# Substitutions in a minibinder directed at FdsD

The binder covered a largely helical surface of FdsD, the delta subunit of an NADH-dependent formate dehydrogenase from unclassified Porticoccaceae. On this surface, nonpolar and aromatic side chains lay among glutamines and asparagines, with positive charge at one end.

Target sequence: MPDSKRQRLVSQVNQIALNMSANGSEEMVADQVAQHLDKFWAPPMKDLITEQPGNEDIGLTSIGQMAVGNLLKILEKKQT

Starting binder, 76 residues: DILVKDPNTNHLAMIDGDEPYENFAVVLWFKDKNGKLIPIFSKRDLKSEKEAIKAAEKEAKKLGIKKAYLQVFAFD

All structures and binding effects described here were computed predictions, not measurements.

The starting binder met the target mainly through three strands. Its W29 lay against target I16, N19 and M20, its F73 and F75 flanked target Q12, and its D76 formed salt bridges with target K5 and R8. Each step was built on and compared with the best design so far, called the template.

## 1. I2L+F24W+W29F

The I2L+F24W+W29F variant was predicted to be a weaker binder than the template. Of the three binder residues replaced, only W29 on strand 2 had made steady contact, with target I16, N19 and M20. The variant could not be placed reliably, and this step alone did not separate the substitutions.

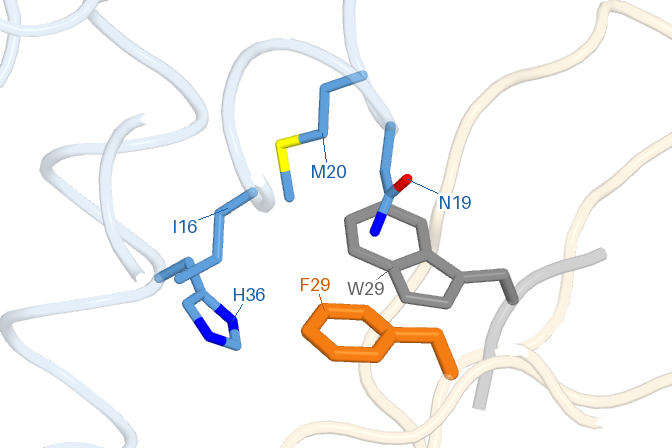
Binder W29F near target I16, N19, M20 and H36, with the old side chain gray, the new one orange and target residues blue. The close-ups each come from a single predicted structure, whose polar contacts are dashed; the text counts only contacts that most of the models share.

## 2. D18F

For D18F, predicted affinity declined from that of the template. Binder D18 sat in a loop without persistent target contact, and the variant's placement was uncertain, so the contacts did not explain the cost of exchanging this carboxylate for a ring.

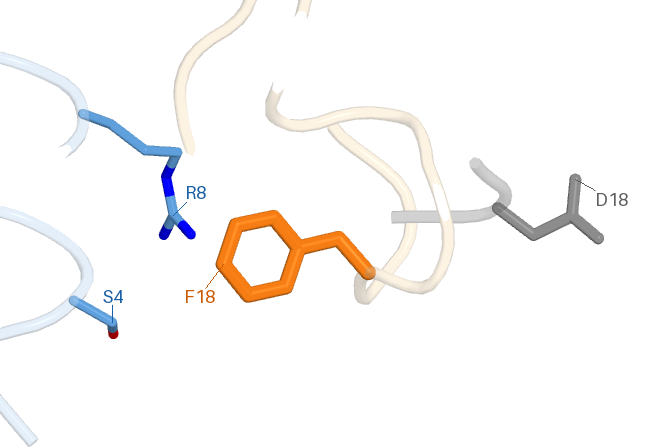
Binder D18F overlaid on the earlier pose, with target S4 and R8.

## 3. W29F

Computed binding strength for W29F alone seemed lower than for the template. No dependable pose emerged. In the starting arrangement, the broad indole of binder W29 probably spanned target I16, N19 and M20 better than a single ring could.

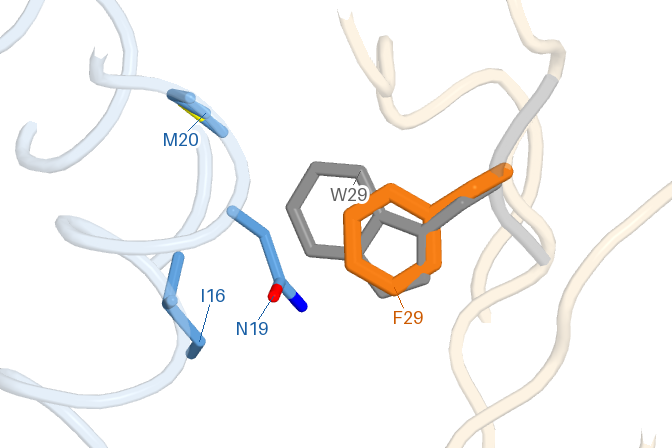
Binder W29F overlaid on the earlier pose, with target I16, N19 and M20.

## 4. N8D+W29F+L37I

With N8D+W29F+L37I, the binder was expected to hold the target more loosely. Binder L37 on strand 3 had touched target N19 and made a backbone hydrogen bond to target N23, while loop residue N8 only grazed target L18 and N19. The new pose was unresolved, and the added charge and β-branching did not rescue W29F.

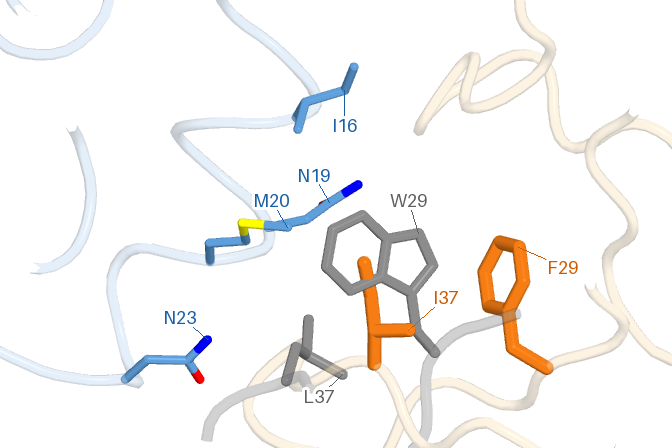
Binder L37I and W29F near target I16, N19, M20 and N23.

## 5. L3I+N8D+H11Y

The L3I+N8D+H11Y variant was modelled as a weaker binder than the template. Binder L3 on strand 1 and H11 in a loop had no lasting contacts, and N8 was peripheral. Without a reliable pose, the decline remained unexplained.

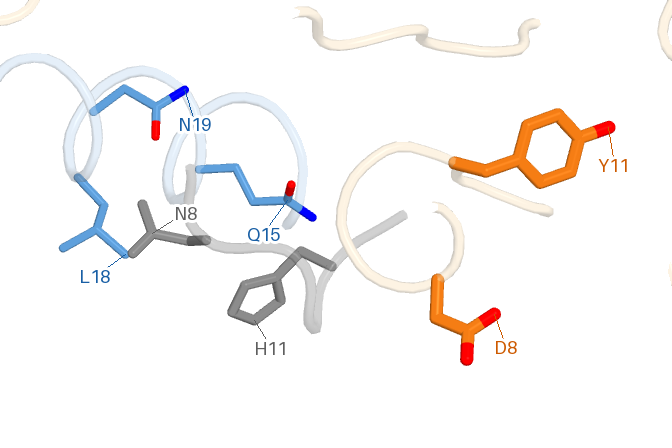
Binder H11Y and N8D overlaid on the earlier pose, with target Q15, L18 and N19.

## 6. W29L

W29L brought a decline in predicted affinity from the template. Leucine kept binder position 29 nonpolar but yielded no well-defined complex. Together with step 3, this suggested that the starting arrangement needed a large surface over target I16, N19 and M20, beyond hydrophobicity alone.

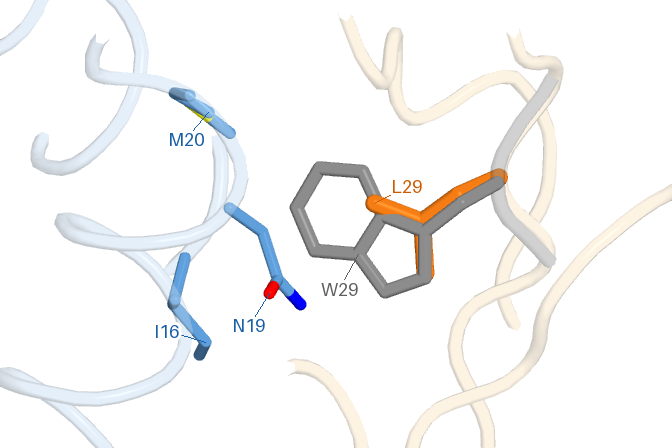
Binder W29L overlaid on the earlier pose, with target I16, N19 and M20.

## 7. H11T+Y21E+S42R

Modelled binding strength for H11T+Y21E+S42R appeared lower than for the template. Binder loop residue Y21 had leaned on and hydrogen-bonded to target R8, and S42 on strand 3 had rested against target F40. Losing the tyrosine ring or crowding the serine's site could have contributed, but the variant's position was too uncertain to tell.

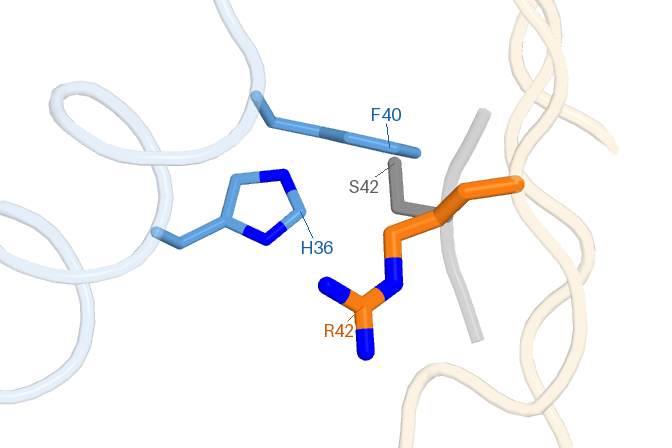
Binder S42R near target H36 and F40.

## 8. F73K

With F73K, the binder was predicted to bind more loosely. Binder F73 on strand 4 had covered target Q12 and I16. No trustworthy pose was obtained, but a flexible, charged lysine was probably a poor replacement for a flat, nonpolar ring beside an isoleucine.

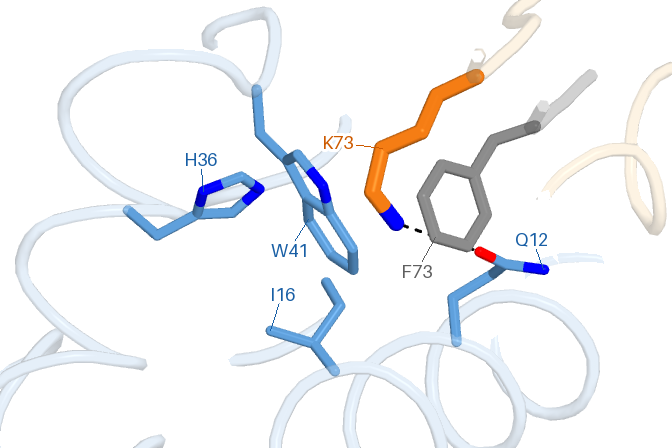
Binder F73K near target Q12, I16, H36 and W41.

## 9. H11M+F73W+D76L

The H11M+F73W+D76L variant was computed to be a weaker binder than the template. It enlarged the ring at binder position 73 and removed the acidic side chain that had paired with target K5 and R8. Either was a plausible cause, although the complex was poorly defined and no substitution was isolated.

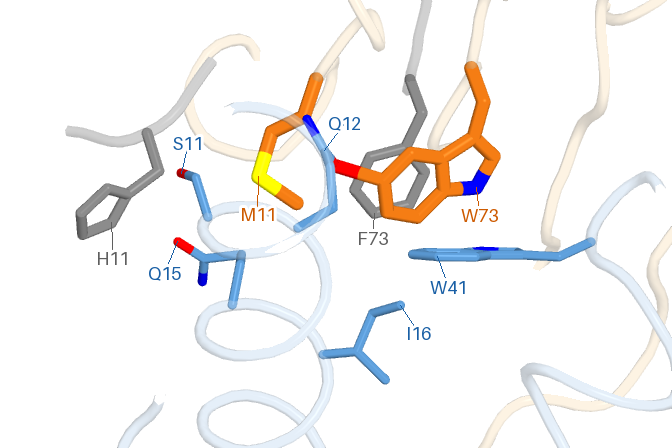
Binder F73W and H11M near target S11, Q12, Q15, I16 and W41.

## 10. Y21E+K43V+A74Q

For Y21E+K43V+A74Q, expected affinity fell below that of the template. Binder K43 on strand 3 had no regular partner, and A74 on strand 4 merely brushed target Q12. Glutamate at binder position 21 could in principle have paired with target R8, but, as in step 7, a combination containing it gave no credible pose.

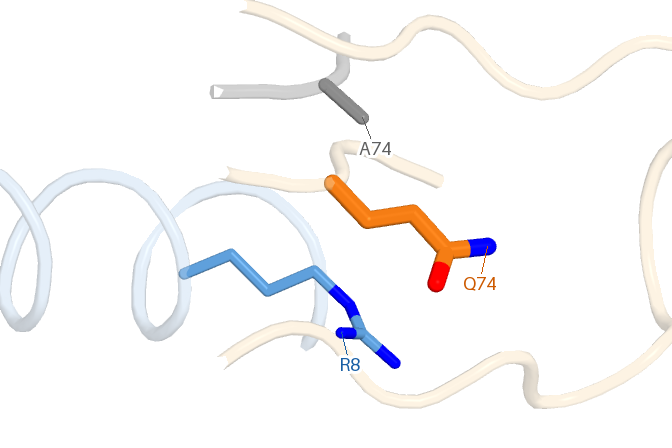
Binder A74Q near target R8.

## 11. N8D+E19K+W29F

Predicted binding strength for N8D+E19K+W29F seemed lower than for the template. Two charge changes in binder loops, at positions with little or no target contact, did not offset the loss of the indole. The binding mode was unresolved, and the starting design remained the template.

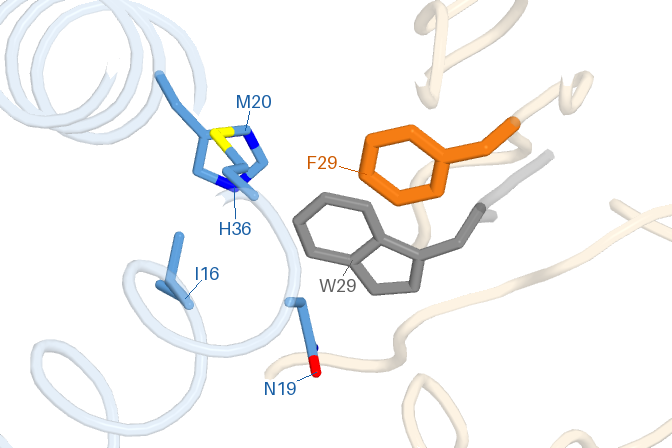
Binder W29F near target I16, N19, M20 and H36.

## 12. N23S

With N23S, the binder was predicted to bind more tightly, and this variant became the template. Neither asparagine nor the smaller serine at binder position 23, on strand 2, touched the target consistently. The contacts therefore did not account for the gain, although an effect on the strand's conformation was possible.

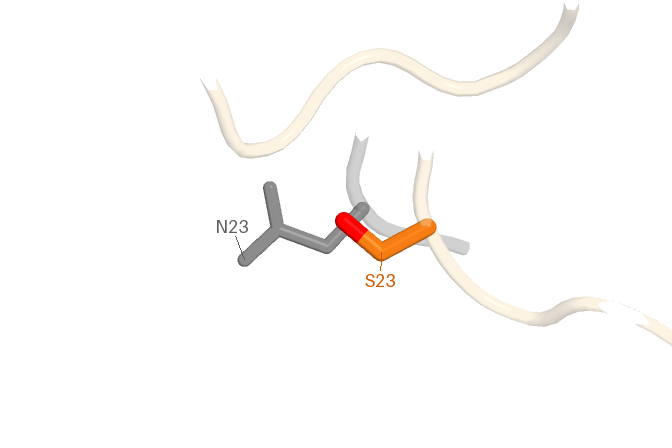
Binder N23S, with no target residue close enough to draw.

## 13. D18F

The D18F variant, now carrying S23, was predicted to be a weaker binder than the template. This time a pose was obtained, and binder F18 made no sustained target contact. Here and in step 2, the loop may have lost a well-solvated charge for a ring with nothing on the target to bury it.

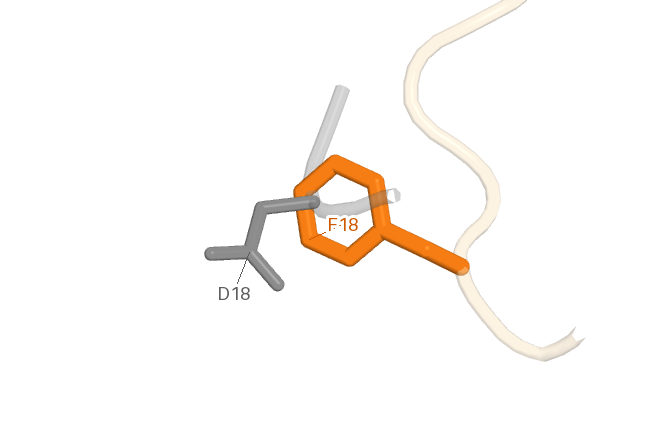
Binder D18F, with the old binder overlaid on the new pose and no target residue close enough to draw.

## 14. D1S+W29F+R44N

D1S+W29F+R44N gave a large improvement in predicted affinity over the template, and all three substitutions were carried forward. Binder loop residue R44 had hydrogen-bonded to the backbone of target F40 and touched target A42. The shorter, neutral N44 instead hydrogen-bonded to target Q12 and lay against target M45. Binder F29 retained only target N19 among the indole's partners, and position 1 still had no steady contact.

The binder also shifted on the target. Its E22 gained a salt bridge with target R8, and its V27 and P39 settled against target I16. In exchange, binder L37 lost its packing against target N19, binder S42 its packing against target F40, and binder D76 its salt bridge with target R8.

With other residues covering target I16, the smaller ring at binder position 29 may have become sufficient, despite its cost in step 3. The gain could not be assigned to any one substitution.

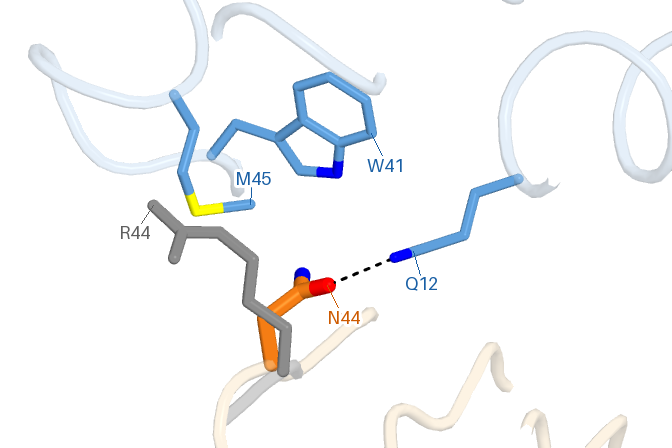
Binder R44N near target Q12, W41 and M45, with the old binder overlaid on the new pose.

## 15. P7T

Computed binding strength for P7T seemed about level with the template, which was retained. Neither residue at this binder loop position engaged the target steadily, and the rigidity of proline appeared dispensable.

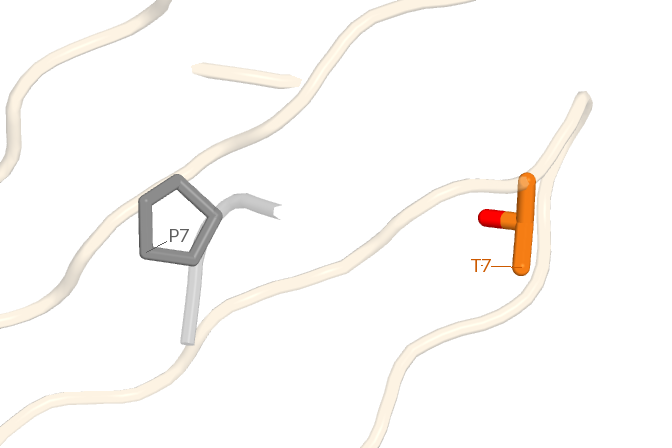
Binder P7T, with the old binder overlaid on the new pose and no target residue close enough to draw.

## 16. F73W

With F73W, the binder was expected to bind far more loosely. Tryptophan still met target Q12 and Q15, as phenylalanine had, but binder P39 lost contact with target I16. The bulkier ring may have disturbed the fit of the neighbouring surface without gaining a partner of its own.

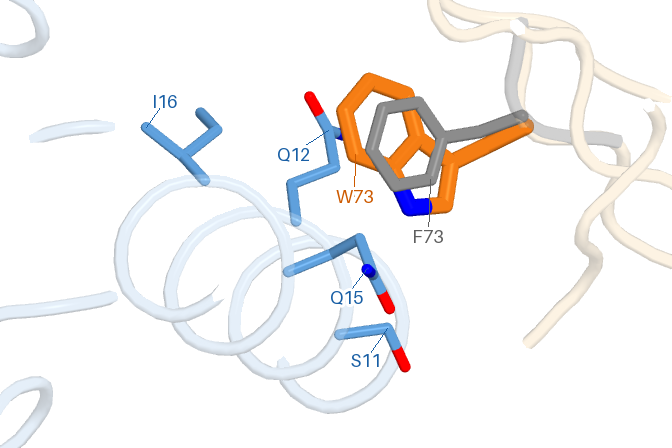
Binder F73W near target S11, Q12, Q15 and I16.

## 17. D16N+D18F+N44R

The D16N+D18F+N44R variant was predicted to be a much weaker binder than the template. It removed two binder loop charges outside the interface and the asparagine that had met target Q12 and M45. Arginine may have suited the shifted arrangement poorly, but no reliable pose emerged, and D18F had already been unfavorable alone.

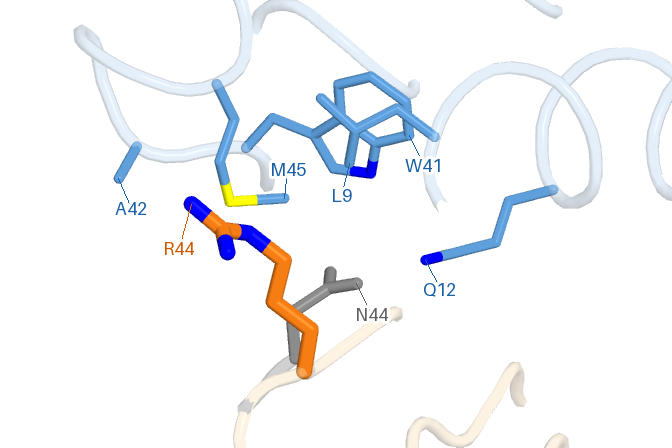
Binder N44R overlaid on the earlier pose, with target L9, Q12, W41, A42 and M45.

## 18. F73Y

For F73Y, modelled affinity declined steeply from the template. Adding one hydroxyl to the binder ring facing target Q12 and Q15 left the complex ill-defined. With the lysine and tryptophan results, this suggested that the site tolerated neither extra bulk nor added polarity.

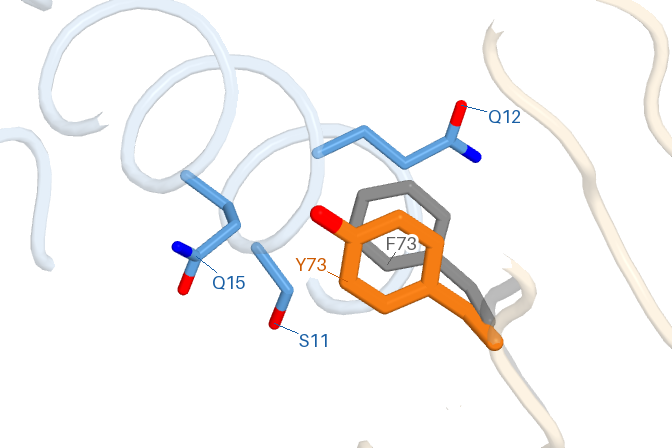
Binder F73Y overlaid on the earlier pose, with target S11, Q12 and Q15.

## 19. N44L

Predicted binding strength for N44L appeared lower than for the template. Binder L44 nestled against target Q12, W41 and M45, but could not reproduce the hydrogen bond to Q12. Because leucine and asparagine are similar in size, the result suggested that the amide was worth more than the added nonpolar contact.

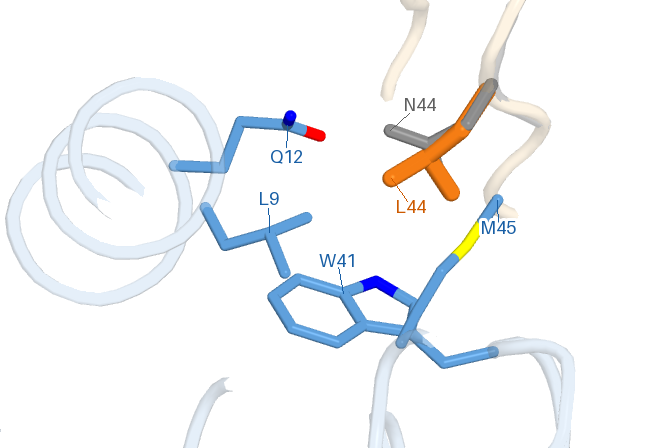
Binder N44L near target L9, Q12, W41 and M45.

## The final design and the preferences of the target

The best design came from step 14 and carried D1S+N23S+W29F+R44N. It was predicted to bind far better than the starting design, with a confidently modelled interface.

Final sequence: SILVKDPNTNHLAMIDGDEPYESFAVVLFFKDKNGKLIPIFSKNDLKSEKEAIKAAEKEAKKLGIKKAYLQVFAFD

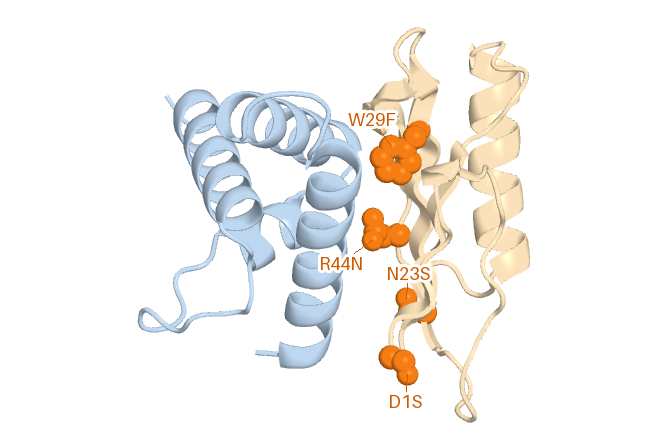
The final complex, with the target pale blue, the binder pale orange and side chains that differ from the start as orange spheres.

The predictions favored a strand surface that covered the target's nonpolar patch: binder V27 against target I16, binder P39 against target I16, M20 and H36, and binder F41 against target F40. Aromatic rings lay across the more polar helical residues, with binder F29 on target N19, F73 on target Q12 and Q15, and F75 on target R8 and Q12. Phenylalanine at binder position 73 was the clearest preference.

Polar contacts completed the favored interface. At binder position 44, a short amide able to hydrogen-bond to target Q12 was preferred over leucine. Acidic binder E22 paired with target R8, and hydrogen bonds joined binder S42 to target H36, binder Q71 to target N19, and binder K36 and L37 to target N23. Most of these positions were never varied alone, so their roles rested on the modelled structure. Serine was also favored at binder position 23, without direct contact.

The predictions disfavored lysine, tyrosine or tryptophan at binder position 73 and phenylalanine at position 18. They also disfavored shrinking binder W29 in the starting arrangement. Phenylalanine was accommodated there only in the combination that shifted the pose and brought other binder residues onto target I16.